# Fitting a nanobody to an ATP synthase subunit, swap by swap

How do you grip a small greasy patch ringed with charge? At this site, isoleucine, valine and leucine side chains lie on β-strands among arginines and aspartates. A binder has to cover the hydrocarbon without leaving polar groups stranded, away from water and without partners.

The target is an ATP synthase F1 complex delta/epsilon subunit N-terminal domain-containing protein from unclassified Candidatus Bipolaricaulota, and the binder is a 118-residue nanobody. All structures and binding effects here are computed, not measured, so they may be mistaken.

Target sequence: MDVRLIAADREVFSGEAKALYARGVEGWFGILPGHAPAAFALEDAPLRVVTDSGERTFQVKAGVVHVRRDGVVILADEVSQGA

Starting nanobody: EVQLVESGGGLVQAGGSLRLSCAASGSISSVLIMRWYRQAPGKQRELVASIFSSGSIYYVDSVKGRFTISRDNAENTLYLQMNSLKPEDTAVYYCWDLQVNGRIRDYWGQGTQVTVSS

In silico complex, binder last:
């Protein structure tokens, strides 16, 4: 599935992913290819993007995930890597 | 179909002001982000300012304190107030937005020329 992680100042990640794992207001959740259209408000927590070449972890603040048939976009006020 | 149309560009003397507008038309859906980009001759297109649907705003350092981005949510219109213009601000200015309309789509305007003479 195509994933785009967009911060206020830059596009932080763009690529294909096998899975996306994040913490929403109701707990941890995952998005796999074929997930139904949805939107999720995120807590300030790690966002994991699993790709063929490995796993990337981003710290996200004030995030929202939008899932559609053609891809996933994650919006955040701030994004940092690691931790 | 969505169209973005920029306006308000032109020729202005250094120290002057311009206000750019970007109007969206067509079947407009949820707009998540709106941005201004600019491209000077022989240079790559660069981000100038962003505004999120949440109201969060970003400016590139070279325009902070001089440019103001704003949005009219009722009319889906994006503005860029450009004050204290410098010759280095000369570029084609592009509007961009990210919308959700059953699909996630980027839309670009055609650009408006801003020329600042010394």
């Amino acid at each position: 599935m195509d994933v785009r992680l967009i911060a206020a100042d830059r596009e932080v990640f763009s690529g294909e992913a096998k899975a996306l794992y994040a913490r929403g207001v109701e707990g941890w959740f995952g998005i796999l290819p074929g997930h139904a259209p949805a939107a999720f408000a995120l807590e300030d927590a790690p966002l994991r993007v699993v790709t063929d070449s490995g796993e990337r972890t981003f710290q996200v603040k004030a995030g929202v995930v939008h899932v559609r048939r053609d891809g996933v976009v994650i919006l955040a006020d701030e994004v940092s890597q690691g931790a | 179909e969505v169209q973005l149309v920029e306006s308000g560009g032109g020729l202005v003397q250094a120290g002057g002001s311009l206000r750019l507008s970007c109007a969206a038309s067509g079947s407009i859906s949820s707009v998540l982000i709106m941005r201004w980009y600019r491209q000077a001759p022989g240079k790559q297109r660069e981000l100038v300012a962003s505004i999120f649907s949440s109201g969060s705003i970003y400016y590139v350092d070279s325009v902070k304190g001089r440019f103001t981005i704003s949005r009219d949510n009722a009319e889906n219109t994006l503005y860029l107030q450009m004050n204290s213009l410098k010759p280095e601000d000369t570029a084609v200015y592009y509007c961009w937005d990210l919308q959700v309309n059953g699909r996630i789509r980027d839309y670009w305007g055609q650009g408006t020329q801003v020329t600042v003479s010394s």

Residues are numbered sequentially along each chain, not by an antibody scheme. Every swap is in the nanobody, mostly in its three binding loops, CDR1 to CDR3. Each mutant is made from and compared with the parent, the best design so far.

## Leucine 32 to glycine, isoleucine 104 to phenylalanine

What happens when CDR1 loses a side chain and CDR3 gains a ring?

Result: The mutant is a better predicted binder and becomes the parent. Phe104 keeps isoleucine's contacts with target Arg68, Gly71, Val72 and Val73 and adds His66, though a backbone hydrogen bond to Asp70 drops out. Gly32 gives up leucine's packing on target His66 and Leu75, which the binder's Val31 takes over. The broad ring plausibly covers these strands better, but the swaps share the credit.

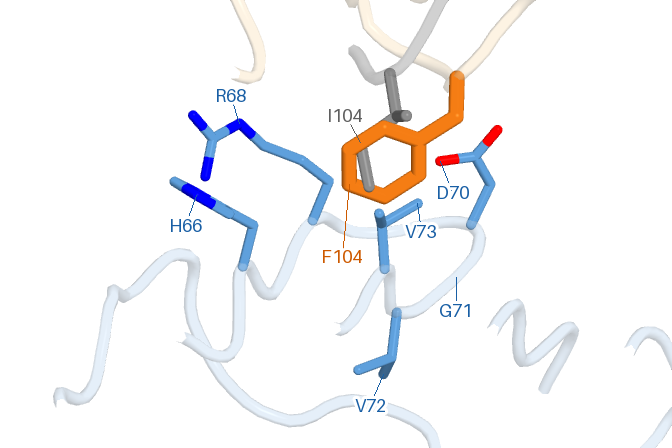
Isoleucine 104 to phenylalanine near target His66, Arg68 and Val73, with the old side chain gray, the new one orange and target residues blue. Each close-up shows one of several predicted models, with close polar atoms joined by dashes; a bond that most other predictions lack is treated as absent in the text.

## Glycine 32 to serine, glycine 102 to arginine

Can two glycines at the interface's edge take side chains?

Result: This pair comes out behind in the prediction. Gly32 grazed target Leu75, and Gly102 grazed Arg68 and Asp70; neither replacement makes a lasting contact. The binder's Val31 also loses target Leu75, and its Leu98 loses Val73, suggesting that the loops shift.

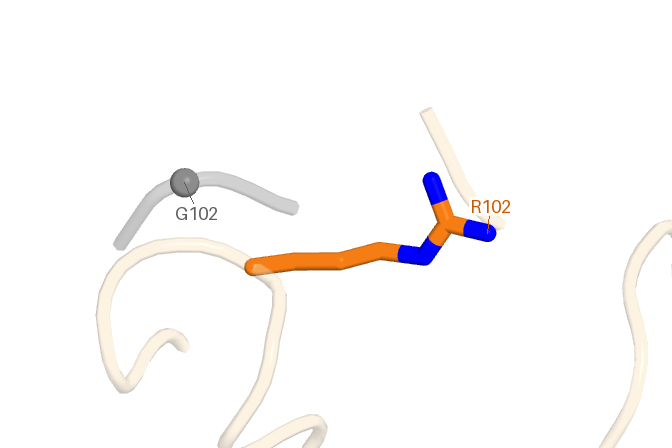
Glycine 102 to arginine, with the parent laid onto the mutant's pose and no target residue close enough to draw.

## Serine 50 to glutamate

How does an acid fare in place of this CDR2 hydroxyl?

Result: It is strongly disfavored by the calculation. Ser50 hydrogen-bonds to the backbone of target Ala8, whereas the mutant has no reliable docked position. Glutamate is probably too long for this spot, and it brings negative charge near target Asp9.

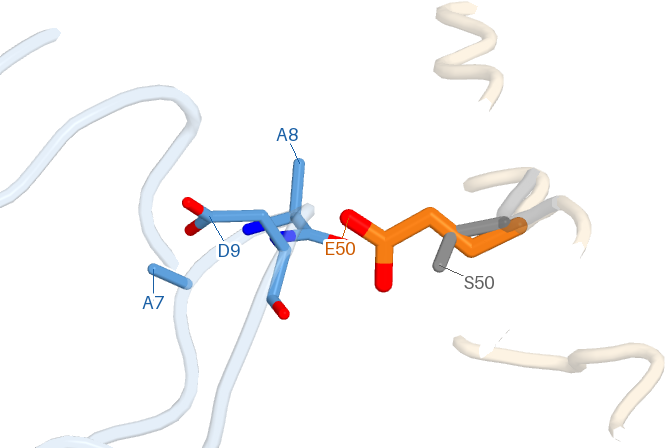
Serine 50 to glutamate, laid onto the parent's pose beside target Ala7, Ala8 and Asp9.

## Isoleucine 33 to valine, serine 56 to threonine, aspartate 106 to glutamate

What do conservative swaps in all three loops add up to?

Result: They make a poorer predicted binder. The shorter Val33 only brushes target Leu75, where isoleucine packed. Thr56 keeps serine's hydrogen bond to target Asp77 and adds packing, while Glu106 preserves the salt bridge to target Arg4. The binder's Val31 and Leu98 lose contacts, so thinner hydrophobic cover may be the cost.

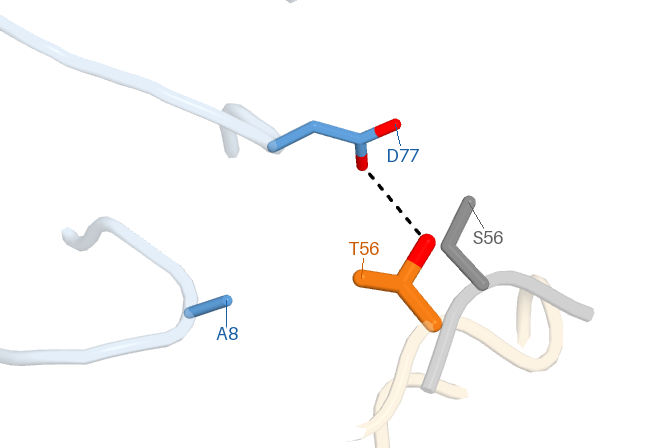
Serine 56 to threonine, with target Ala8 and Asp77.

## Serine 56 to threonine, aspartate 106 to glutamate

And if the same pair is made with Ile33 left alone?

Result: The calculation disfavors this too, so valine was not the whole problem. The bonds to target Asp77 and Arg4 again survive. CDR3 gains backbone hydrogen bonds to target Arg68, while packing on Leu75 and Val73 is lost. These contacts do not single out either swap.

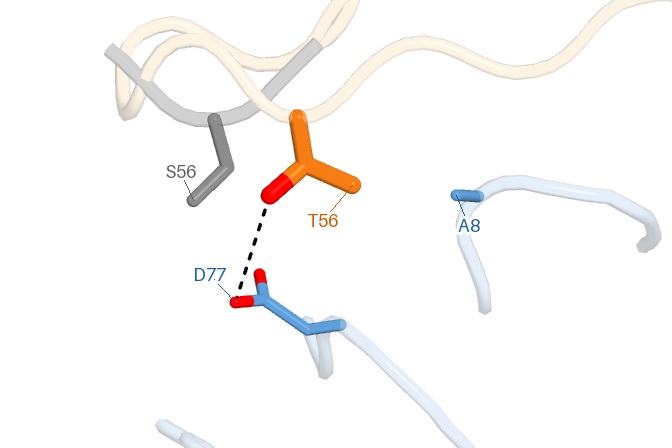
Serine 56 to threonine in the double mutant, beside target Ala8 and Asp77.

## Serine 56 to lysine, leucine 98 to phenylalanine

What comes of a positive charge in CDR2 and more bulk in CDR3?

Result: The mutant falls behind in the prediction. Lys56 rests against target Asp77 but loses serine's hydrogen bond and forms no salt bridge. Phe98 extends leucine's contact with target Val73 to Arg4 and Ile6, yet the binder's Val31 and Phe52 both leave target Leu75. Extra contact in one place may displace it in another.

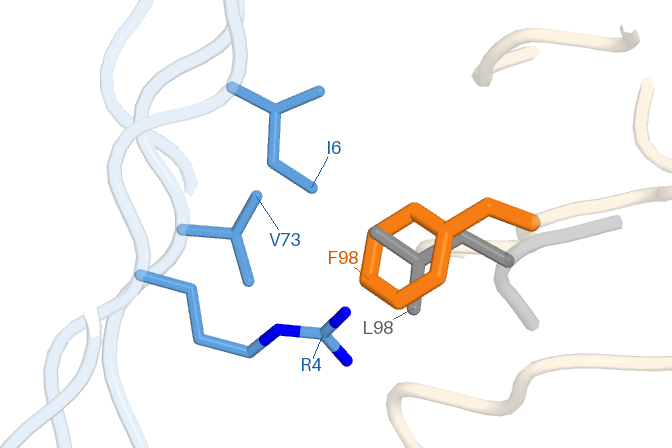
Leucine 98 to phenylalanine, with target Arg4, Ile6 and Val73.

## Tyrosine 58 to phenylalanine, phenylalanine 104 to tryptophan

Does the site care which aromatic rings it meets?

Result: This is a poorer predicted binder. Phe58, in CDR2, packs on target Ala8 and Asp9 just as tyrosine did. Trp104 keeps target His66, Arg68 and Val73 but loses Gly71 and Val72, hinting that the double ring sits less snugly.

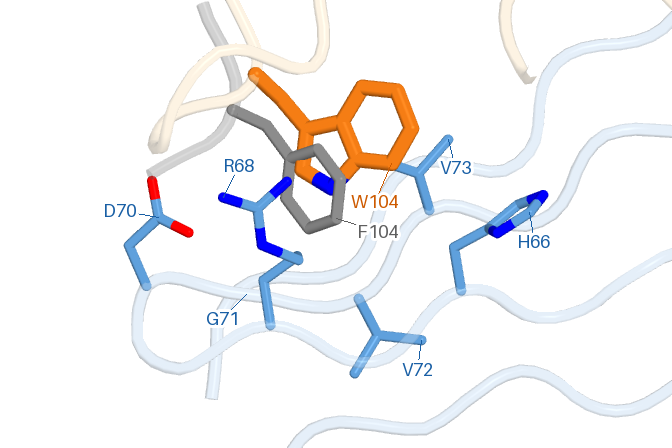
Phenylalanine 104 to tryptophan, with target His66, Arg68 and Asp70 through Val73.

## Arginine 103 to methionine

How much does this CDR3 charge matter?

Result: The prediction is essentially unchanged, and the parent stays. Arg103 both packs on target Asp70 and forms a salt bridge with it; methionine keeps only the packing. The bridge seems to contribute little, as is common when water competes for the charges.

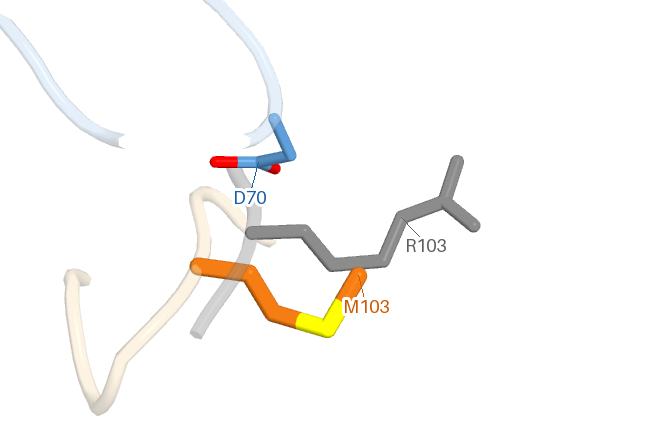
Arginine 103 to methionine, beside target Asp70.

## Glycine 102 to asparagine, arginine 103 to threonine

Do two small polar residues suit this stretch of CDR3?

Result: The pair is disfavored by the calculation. The parent's Gly102 and Arg103 sit by target Asp70, but the mutant cannot be placed with confidence. Glycine allows backbone angles that most residues resist, so losing it may disturb the loop, although neither swap is isolated.

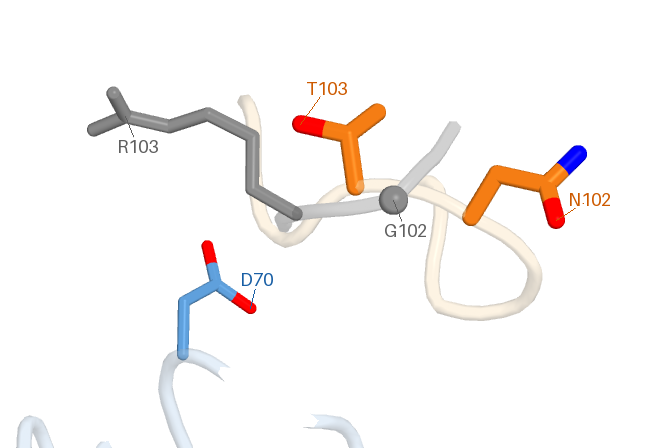
Glycine 102 to asparagine and arginine 103 to threonine, laid onto the parent's pose near target Asp70.

## Valine 31 to isoleucine, glycine 102 to aspartate, arginine 103 to threonine

What about an acid at 102, with threonine beside it and a larger CDR1 residue?

Result: The mutant lands far behind in the prediction. Val31 had packed on target His66 and Leu75, with a backbone hydrogen bond to His66; now no dependable pose emerges. Asp102 removes the glycine again and might also repel target Asp70, but the three effects cannot be separated.

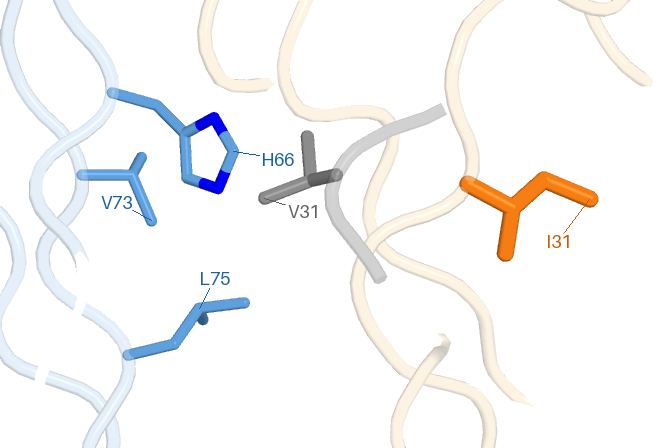
Valine 31 to isoleucine, laid onto the parent's pose with target His66, Val73 and Leu75.

## Tyrosine 58 to isoleucine, leucine 98 to valine, phenylalanine 104 to tryptophan

Can bulk be moved from positions 58 and 98 to position 104?

Result: This is a much poorer predicted binder, with no trustworthy pose. The swaps alter the packing on target Ala8 and Asp9, on Val73 and around Gly71 all at once. Perhaps the smaller side chains leave gaps while tryptophan fits awkwardly.

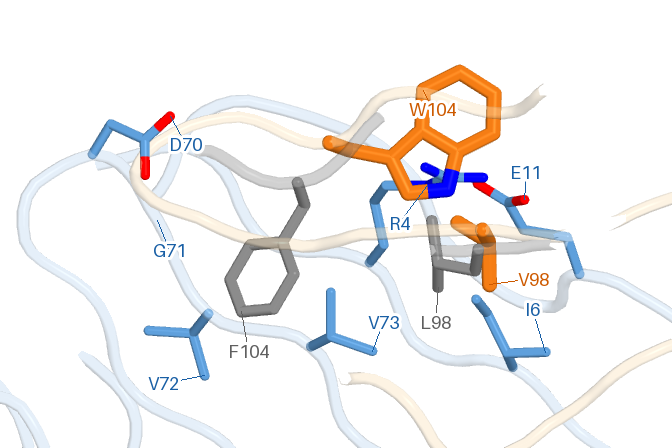
Leucine 98 to valine and phenylalanine 104 to tryptophan, laid onto the parent's pose near target Arg4, Ile6 and Val73.

## Leucine 98 to phenylalanine

What does this ring do by itself?

Result: It comes out behind in the prediction. Leu98 packs on target Val73, while the mutant's placement is uncertain. With mutants carrying valine or phenylalanine here all trailing, leucine's size and shape appear to suit the space.

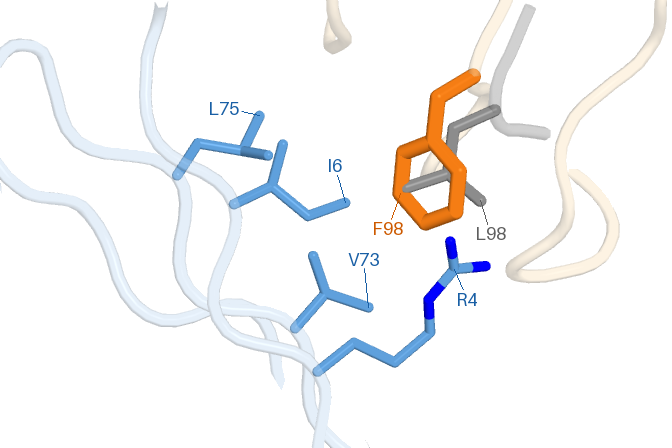
Leucine 98 to phenylalanine, with target Arg4, Ile6, Val73 and Leu75.

## Glycine 32 to leucine, serine 56 to threonine

How does the original leucine combine with threonine in CDR2?

Result: The calculation favors this mutant, and both swaps carry forward. Leu32 packs on target His66, while Val31 gives up its packing. Thr56 keeps the hydrogen bond to target Asp77 and adds packing, presumably through its methyl group. Threonine also appeared in losing mutants, so its value may depend on its company. Leucine's return suggests that Phe104 drove the first gain.

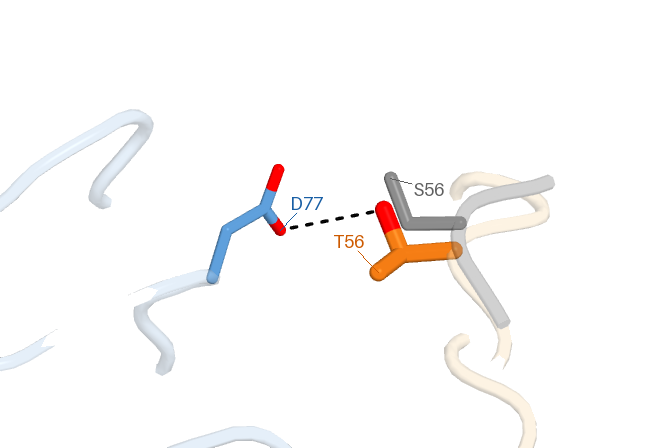
Serine 56 to threonine, beside target Asp77.

## Phenylalanine 104 to tryptophan

How does the double ring fare alone?

Result: It is a far poorer predicted binder. Trp104 gains a hydrogen bond to the backbone of target Gly71, but loses the packing on Val72 and the backbone hydrogen bond to Asp70 that Phe104 makes in this parent. The larger ring probably cannot settle in the same way, and its new bond does not compensate.

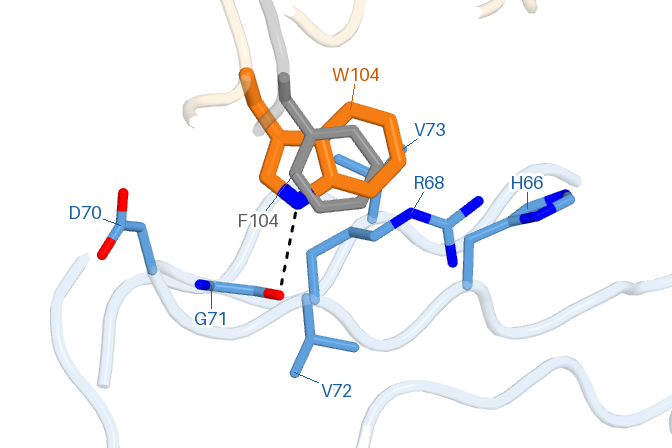
Phenylalanine 104 to tryptophan as a single swap, with target His66, Arg68 and Asp70 through Val73.

## Phenylalanine 52 to leucine

Does CDR2 need a ring here?

Result: Leucine comes out ahead in the prediction and joins the parent. Phe52 packed on target Ala8, Leu75 and Ala76, while Leu52 touches only Ala8. The contacts do not explain the gain, though a smaller side chain might let its neighbors settle more comfortably.

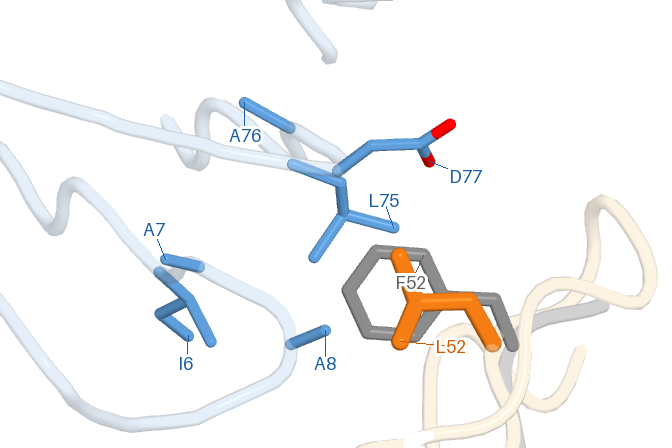
Phenylalanine 52 to leucine, with target Ile6 through Ala8 and Leu75 through Asp77.

## Leucine 32 to methionine, aspartate 106 to serine

What follows from a more flexible CDR1 side chain and one less charge in CDR3?

Result: The calculation strongly disfavors the pair. Met32 keeps leucine's contacts with target His66 and Leu75 and adds Val73. Ser106, short and neutral, loses the salt bridge to target Arg4 and finds no other partner. That loss is the likelier cause, though it is not tested alone.

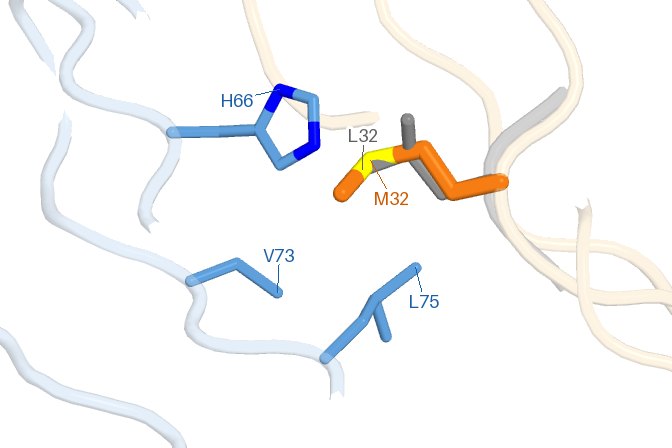
Leucine 32 to methionine, with target His66, Val73 and Leu75.

## Asparagine 101 to glycine, arginine 103 to threonine, aspartate 106 to glutamate

How does CDR3 respond to two smaller residues and a longer acid?

Result: The mutant is a better predicted binder and becomes the parent. Asn101 had no lasting target contact, whereas Gly101 makes a backbone hydrogen bond to target Arg68. Thr103 packs on target Arg69 as well as Asp70, and Glu106 holds the bridge to Arg4, although Leu98 loses target Val73. Thr103 and Glu106 each featured in earlier losses; glycine's flexibility may help here, but the gain belongs to the trio.

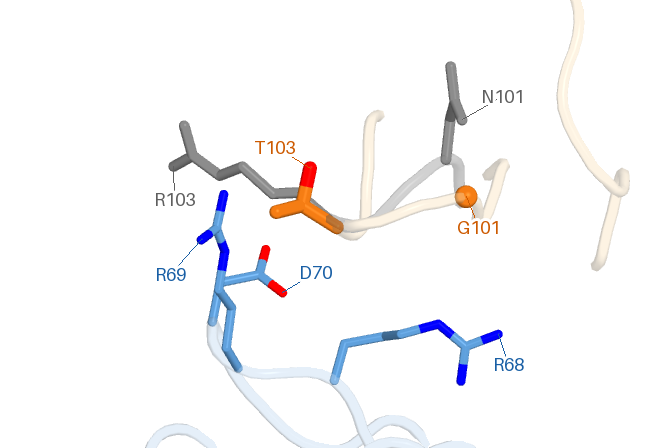
Asparagine 101 to glycine and arginine 103 to threonine, with target Arg68, Arg69 and Asp70.

## Isoleucine 28 to valine

Does trimming this CDR1 side chain make a difference?

Result: The prediction comes out about level, so Ile28 stays. Neither residue makes steady contact with the target. The binder's Gly102 gains a backbone hydrogen bond to target Arg69, with no evident benefit.

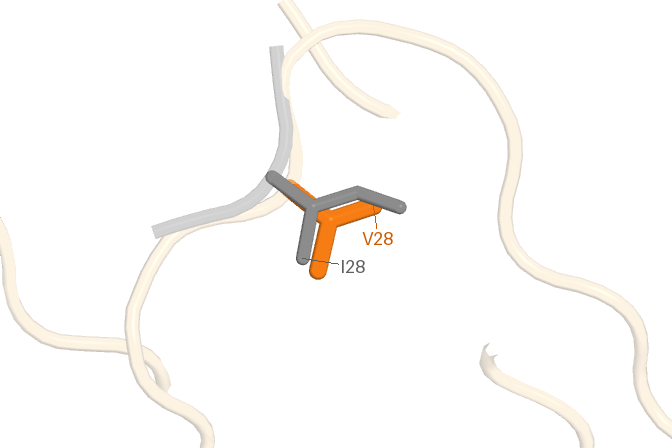
Isoleucine 28 to valine, with no target residue close enough to draw.

## What this target wants

The best design carries Leu52, Thr56, Gly101, Thr103, Phe104 and Glu106, with Leu32 restored. It is a far better predicted binder than the start, and its interface is modelled with confidence.

Final nanobody: EVQLVESGGGLVQAGGSLRLSCAASGSISSVLIMRWYRQAPGKQRELVASILSSGTIYYVDSVKGRFTISRDNAENTLYLQMNSLKPEDTAVYYCWDLQVGGTFREYWGQGTQVTVSS

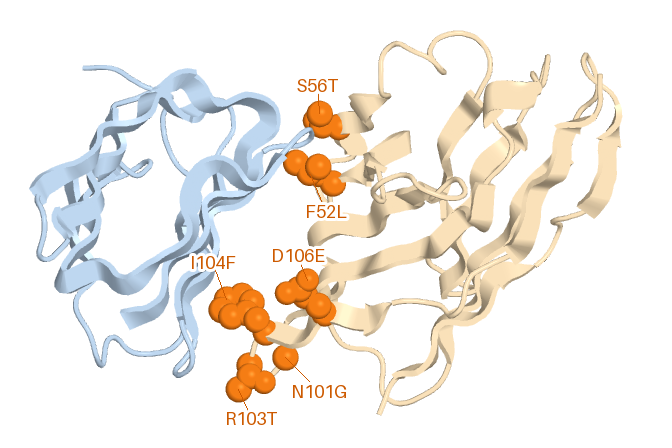
The final complex, with the target pale blue, the binder pale orange and side chains that differ from the start as orange spheres.

The predictions favor hydrophobic side chains of the right size. Phe104 covers target His66, Arg68 and Gly71 through Val73. Leu32 lies on target His66 and Leu75, and Ile33 on Ile6, while Leu52 and Tyr58 meet target Ala8.

Around that packing, they favor small hydroxyl residues at 50 and 56, bonding to target Ala8's backbone and to Asp77, and an acid at 106 facing target Arg4. The binder's Arg35 bonds to target Ala7's backbone throughout, though it was never varied. Glycines at 101 and 102 appear to suit the loop beside target Arg68, and position 103 needs no positive charge.

The clearest things to avoid, as predicted, are glutamate at 50, tryptophan at 104 and phenylalanine at 98. Losing the acid at 106 or the glycine at 102 also looks costly, though both were changed only alongside other swaps.